The starting design was a 76-residue minibinder whose two helices lay against RNA polymerase subunit sigma-70 from Micrococcaceae. All structures and changes in binding described here were computed, and none was confirmed by measurement.

Target sequence: MDRTHTPGGTVLQRYDDVFAALHREHRDRVFSFIHRRVSSREAAEELTNDVFRIAWQRNPQASDVTPAWLLTVARNVIGNEYRRRERAEHLMQRVRDSVVLAARAGNGAGQQAVADSLLRLREKEREVLLLAYWDDLSTTEISEVLGCSPSAAKVRLHRARAAFAQMMPAALMAEEGA

Starting binder: MTKRERLKAYKKYLKLVLALYELGVNYNRAVLEKFKKEGYDGESAKAIQKAYEKAKEKVKETKEKIKKTKEELKKV

Here is the predicted structure of the unmutated complex.
């Protein structure tokens, strides 16, 4: 991080204060998003720092910095990291690995069946479900992260839920007695 | 669609959502256990702890919605 301290510089002080507040407010969410997609804590911390460095460089007034924009940058930074590692599809594999980890941590056949159902989805279907339910994004935020229209994000999410429901064991979706 | 059919469809949707949130709880718990085994309790562990608590909150909220939907179905 290149930083120039300017005593009494009101405009520069306000930019620094705004970015410090944005970092404090969003750092944990950005880190969790990245760590879910990169298994190394140290790599996830480095990429998190990169996200906020890029945010500062691209939007020094912080006027257009939103949570969804930060996560869009995060997804791109993760993609660049995997291209650097010579495997362009590592992002989708790490999403898959996170589901496997969750399955192994769970108790009993029900949670394994849920994980298995999720793992049988197409990669893009699995991604949009995790964006919605693990990353807690609205369809508008999903559209920004994925680079598609809000209406396309709604359709993709609807189709992903339908595909997931088809994969789920009937016993888990059945009406219980009373 | 009848009211009964709408409520049953909504309940099915909620059960699907609950399954996704519960798996998310398991994921975050597994990450926290990994950090604990590594002896790590810094800022990034606090970040995952927040995600874990958020996921548990979503599970609780979804279970309450399922309960309310079951109660509405009894009235129909």
């Amino acid at each position: 991080m290149d930083r120039t301290h300017t005593p009494g510089g009101t405009v520069l002080q306000r930019y620094d204060d705004v970015f410090a507040a944005l970092h404090r407010e969003h750092r944990d969410r950005v880190f969790s998003f990245i760590h879910r997609r990169v298994s190394s804590r140290e790599a996830a911390e480095e990429l998190t720092n990169d996200v906020f460095r890029i945010a500062w460089q691209r939007n020094p007034q912080a006027s257009d910095v939103t949570p969804a924009w930060l996560l869009t940058v995060a997804r791109n930074v993760i993609g660049n990291e995997y291209r650097r590692r010579e495997r362009a599809e590592h992002l989708m594999q790490r999403v898959r690995d996170s589901v496997v980890l969750a399955a192994r941590a769970g108790n009993g056949a029900g949670q394994q069946a849920v994980a298995d159902s999720l793992l049988r989805l197409r990669e893009k279907e699995r991604e949009v479900l995790l964006l919605a339910y693990w990353d807690d994004l609205s369809t508008t935020e999903i559209s920004e992260v994925l680079g598609c229209s809000p209406s396309a994000a709604k359709v993709r999410l609807h189709r992903a839920r339908a595909a997931f429901a088809q994969m789920m064991p009937a016993a888990l979706m059945a009406e219980e007695g009373a | 669609m009848t009211k009964r059919e709408r409520l049953k469809a909504y309940k099915k949707y909620l059960k699907l959502v609950l399954a996704l949130y519960e798996l998310g709880v398991n994921y975050n718990r597994a990450v926290l256990e990994k950090f604990k085994k590594e002896g790590y309790d810094g800022e990034s562990a606090k970040a995952i702890q927040k995600a874990y608590e958020k996921a548990k909150e979503k599970v609780k909220e979804t279970k309450e919605k399922i309960k309310k939907t079951k109660e509405e179905l009894k009235k129909v």

On the binder's first helix, Leu16, Ala19, Leu20 and Leu23 covered a hydrophobic target surface that included Val114, Tyr133, Trp134, Phe164 and Met173. Farther along, binder Tyr27 lay among target Arg36, Ser98, Leu101 and Ala102. The end of that helix, the loop and the second helix met the target between Arg27 and Glu45, while lysines on the second helix paired with target Asp28 and Asp136.

The first variant changed glutamate 38 to aspartate, late in the first helix, where the glutamate had only grazed target Arg41. Predicted binding was about the same, and the start remained the working design. The shorter acid made no steady contact, but there had probably been little to lose.

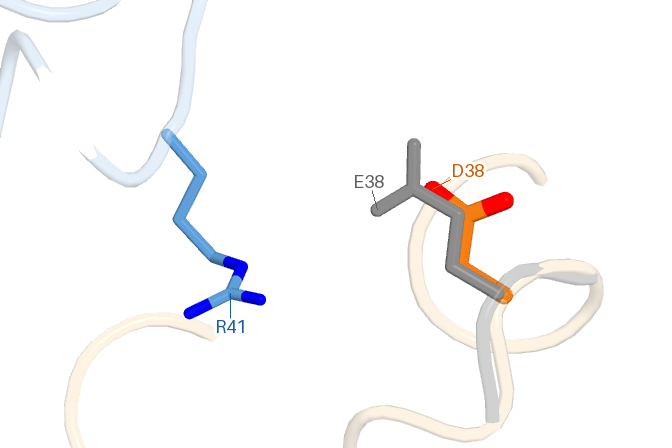
Glutamate 38 to aspartate near target Arg41, with the old side chain gray, the new one orange and the target blue. Here and below, any dashes link polar atoms that lie close in one sampled model; the text follows the consensus of the predictions, so the two can differ.

Next came lysine 15 to methionine with leucine 20 to tryptophan. The lysine had touched target Met173 and hydrogen-bonded to the Ala174 backbone; the leucine had rested against target Leu118, Tyr133 and Phe164. The pair left predicted binding essentially unchanged and was dropped. The tryptophan reached target Leu129 and Leu130, but the methionine hardly engaged, and binder Lys11 lost its salt bridge to target Glu175. Gains and losses may have cancelled.

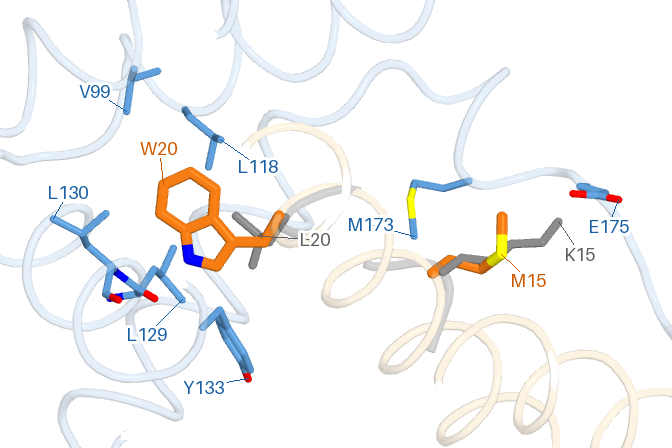
Leucine 20 to tryptophan and lysine 15 to methionine, with target Leu118, Leu129, Tyr133 and Met173.

Alanine 19, beside target Val114, was changed to leucine, and lysine 58, salt-bridged to target Asp136, to histidine. This variant was predicted to bind about as well and was set aside. The leucine found no new partner and the histidine hydrogen-bonded to the same aspartate, so both apparently did much the same work as before.

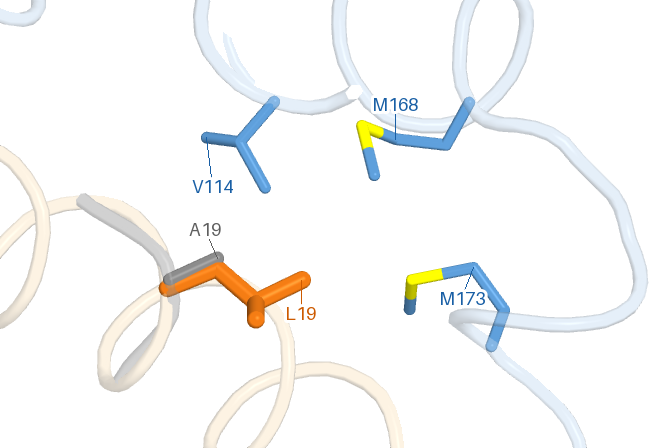
Alanine 19 to leucine, with target Val114, Met168 and Met173.

Lysine 50 to glutamate reversed a second-helix charge that had paired with target Asp28. Binding was predicted to stay level, and the lysine was retained. Two acids now sat close together, a repulsion that surrounding water may have softened.

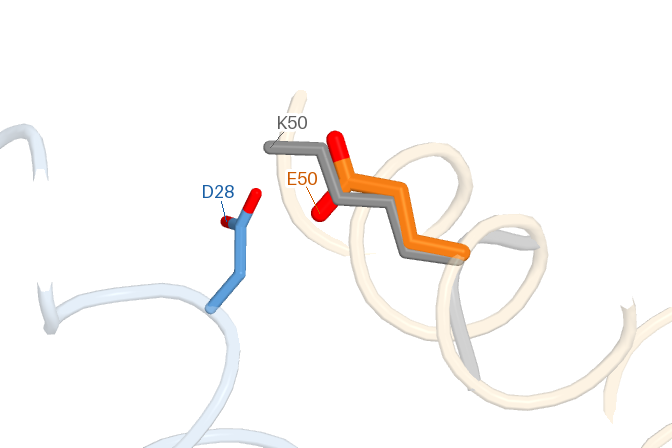
Lysine 50 to glutamate opposite target Asp28.

Glycine 24 to aspartate was combined with phenylalanine 35 to tryptophan. The glycine had brushed target Trp134, and the phenylalanine had leaned on target His35 and Arg41. Together the mutations were predicted to strengthen binding, and this became the working design. The aspartate formed a salt bridge with target Arg36 and met Trp134, while the larger ring kept its old partners and reached target Phe31. Binder Tyr27 also gained a hydrogen bond to target His35. Either the charge pair or the broader aromatic contact could explain the gain.

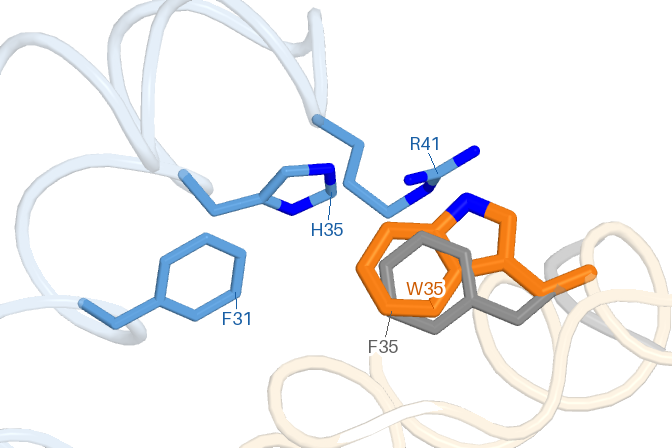
Phenylalanine 35 to tryptophan, with target Phe31, His35 and Arg41.

The following variant changed leucine 20 to phenylalanine, tyrosine 21 to tryptophan and valine 31 to alanine. The leucine had occupied the hydrophobic patch, the tyrosine had touched target Tyr133, and the valine target His35. It was predicted to bind worse and was discarded. Both new rings found contacts, but the alanine scarcely reached His35, and binder Tyr27 lost its hydrogen bond there. Lost valine packing or crowding by the adjacent rings may have been responsible.

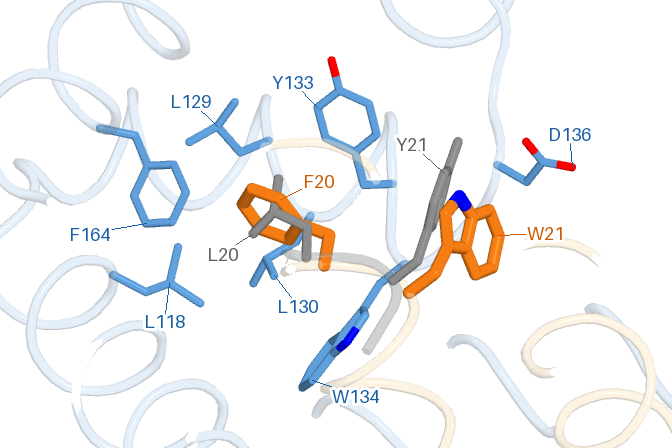
Leucine 20 to phenylalanine and tyrosine 21 to tryptophan, with target Leu130, Tyr133, Asp136 and Phe164.

Leucine 20 to phenylalanine was then paired with alanine 30 to leucine, at a position touching target Leu101. With no clear change in predicted binding, neither was kept. The phenylalanine reached target Leu130 and the new leucine Ala105, while binder Asn26 lost its hydrogen bond to target Gln111. The ring thus seemed tolerable at position 20, at least in this company.

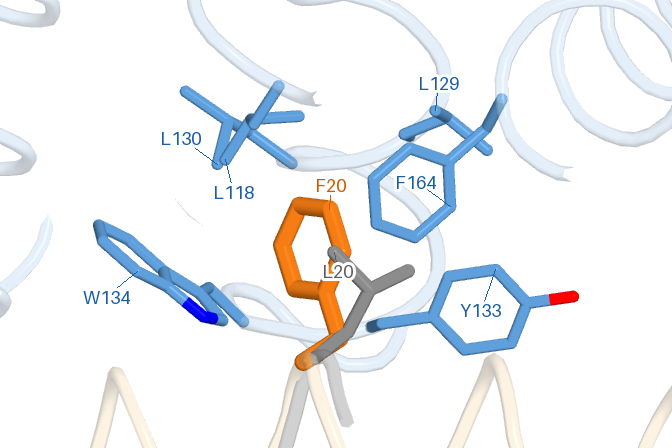
Leucine 20 to phenylalanine among target Leu118, Leu129, Leu130, Tyr133, Trp134 and Phe164.

Leucine 16 to isoleucine reshaped a side chain lying against target Arg161, Phe164, Ala165 and Met173. Predicted binding held steady, and leucine stayed. Isoleucine gave up the arginine but kept the hydrophobic neighbours, a conservative exchange.

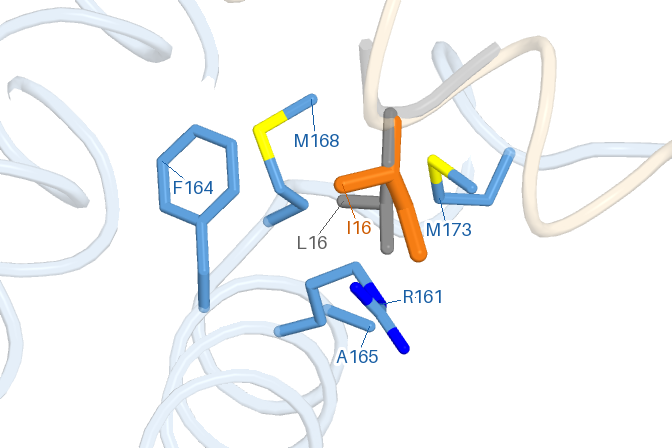
Leucine 16 to isoleucine, with target Arg161, Phe164, Ala165 and Met173.

Lysine 11, salt-bridged to Glu175 in the target's tail, was mutated to asparagine. The variant was predicted to bind much as before and was not adopted. The bridge disappeared, suggesting that this peripheral pairing contributed little.

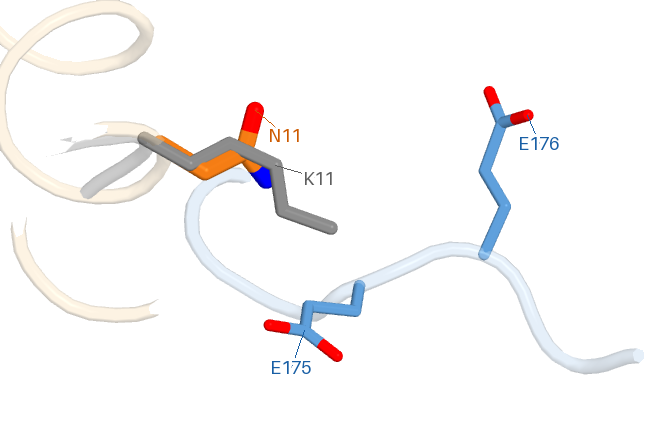
Lysine 11 to asparagine near target Glu175 and Glu176.

Lysine 15 to leucine came with leucine 20 to isoleucine. In the working design, the lysine contacted target Met173, Ala174 and Glu176, and the leucine target Leu118, Leu129, Tyr133 and Phe164. The predicted effect was neutral, so both were left behind. Position 15 kept only Met173, and position 20 lost Leu118. Polar links to the target's tail again looked dispensable.

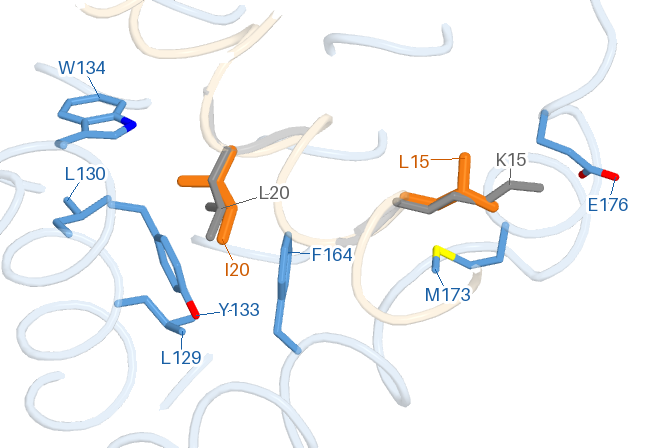
Leucine 20 to isoleucine and lysine 15 to leucine, with target Leu129, Tyr133, Phe164, Met173 and Glu176.

Tyrosine 27 to histidine replaced a ring that hydrogen-bonded to target His35 and touched Arg36, Ser98, Leu101 and Ala102. Predicted binding hardly moved, and tyrosine remained. The histidine settled against target Ser98, Ala102 and Trp134, so the tyrosine's hydrogen bond did not appear essential.

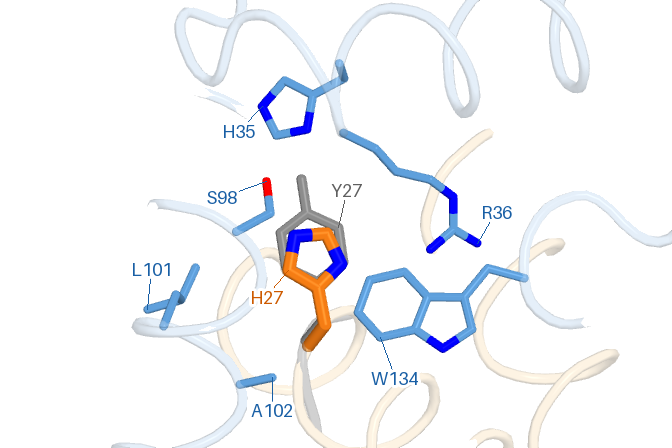
Tyrosine 27 to histidine, with target His35, Ser98, Ala102 and Trp134.

Leucine 16 to alanine shortened the side chain spanning target Arg161, Phe164, Ala165 and Met173. This too was predicted to bind about equally well and was not carried forward. Alanine still touched Phe164 and Ala165, and bulk here seemed less important than the leucine's contacts had implied.

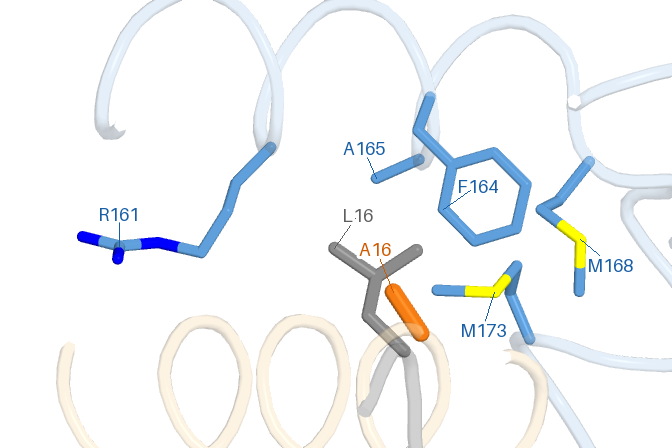
Leucine 16 to alanine, with target Arg161, Phe164, Ala165 and Met173.

Another variant combined aspartate 24 to asparagine, alanine 47 to methionine and alanine 51 to leucine. The aspartate had paired with target Arg36. On the binder's second helix, Ala47 had sat against target Asp28 and Phe31, and Ala51 had skimmed target Ser32 and Arg36. The combination was predicted to weaken binding greatly and was rejected. The bridge to Arg36 vanished, and both larger side chains met Asp28. Binder Lys50 lost its bridge to that aspartate, and binder Ser44 its hydrogen bond to target Arg27. The missing charge, crowding between closely set helices, or both could account for the loss.

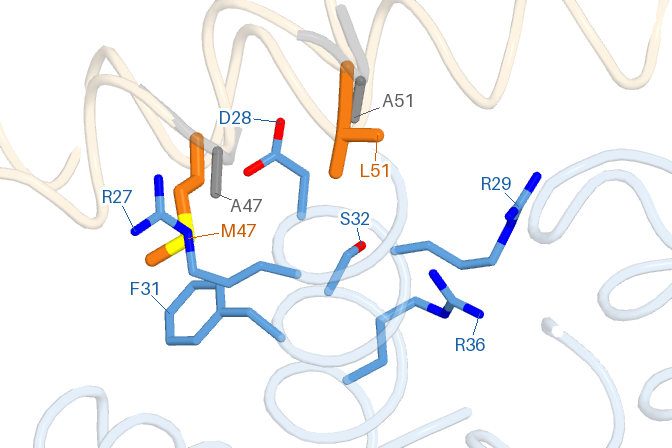
Alanine 47 to methionine and alanine 51 to leucine, with target Arg27, Asp28, Phe31, Ser32 and Arg36.

Alanine 19, whose only partner was target Val114, was next changed to phenylalanine. The variant was predicted to bind better and became the working design. The ring kept Val114 and extended to target Met168, Leu172 and Met173, probably covering hydrophobic surface that neither alanine nor the earlier leucine had reached.

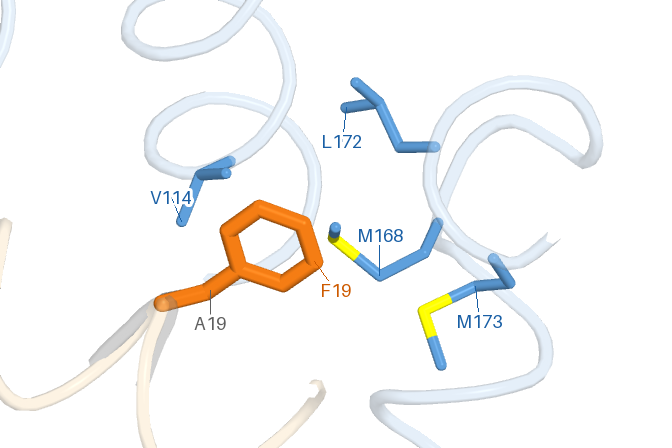
Alanine 19 to phenylalanine, with target Val114, Met168, Leu172 and Met173.

On that background, tyrosine 27 to glutamate exchanged the ring held by target His35, Arg36, Ser98, Leu101 and Ala102 for an acid. Predicted binding was far worse, and the mutation was dropped. The glutamate paired with target Arg94 and hydrogen-bonded to Ser98, and the whole binder shifted, altering contacts as distant as its own Lys11. The new polar contacts apparently did not compensate for that rearrangement.

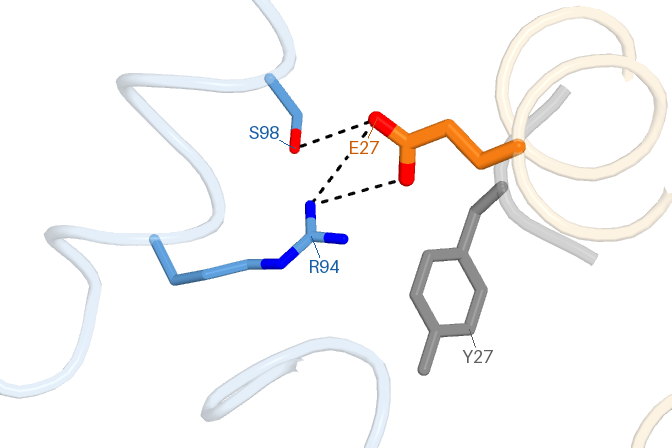
Tyrosine 27 to glutamate near target Arg94 and Ser98, with the old binder laid onto the new pose.

Tyrosine 27 to glutamate then appeared with phenylalanine 19 to alanine and lysine 70 to arginine. The tyrosine had bonded to target His35, the phenylalanine had spanned the target's Val114 and Met173 patch, and the lysine had paired with target Glu176. This variant was predicted to bind far better and was kept. The glutamate now lay against target Ala102 and Trp134, the alanine touched only Val114, and the arginine hardly reached Glu176. These contacts did not explain so large a gain. Removing the ring at 19 may have let the helix accommodate the glutamate, but that effect was never separated from the arginine's.

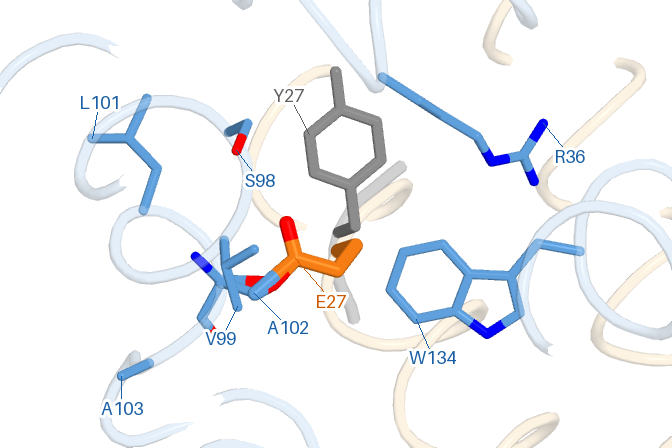
Tyrosine 27 to glutamate, with target Arg36, Ser98, Ala102 and Trp134.

That last variant was the best overall, with a confidently modelled interface, and was predicted to bind far better than the start. Its new residues were Asp24, Glu27, Trp35 and Arg70.

Final binder: MTKRERLKAYKKYLKLVLALYELDVNENRAVLEKWKKEGYDGESAKAIQKAYEKAKEKVKETKEKIKKTREELKKV

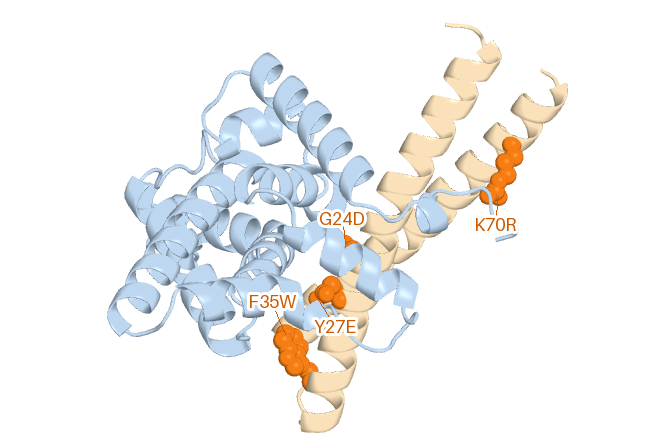
The final complex, with the target pale blue, the binder pale orange and side chains that differ from the start as orange spheres.

Against this target, the predictions favored a first helix presenting nonpolar residues at 16, 19, 20 and 23 to the surface around target Val114, Tyr133, Trp134 and Phe164. Position 16 could be small, and extra bulk at 20 brought no evident benefit. They also favored, as a pair, an acid at 24 facing target Arg36 and tryptophan at 35 against target Phe31, His35 and Arg41. The salt bridges from binder Lys11 and Lys50 were individually expendable.

The combinations to avoid were bulky residues at 47 and 51 with a neutral 24, and larger rings at 20 and 21 with a trimmed 31. Position 27 depended on its setting. Phenylalanine 19 was favored alongside tyrosine 27, where introducing glutamate alone was strongly disfavored, yet the best predicted binding came from glutamate 27 together with alanine 19 and arginine 70.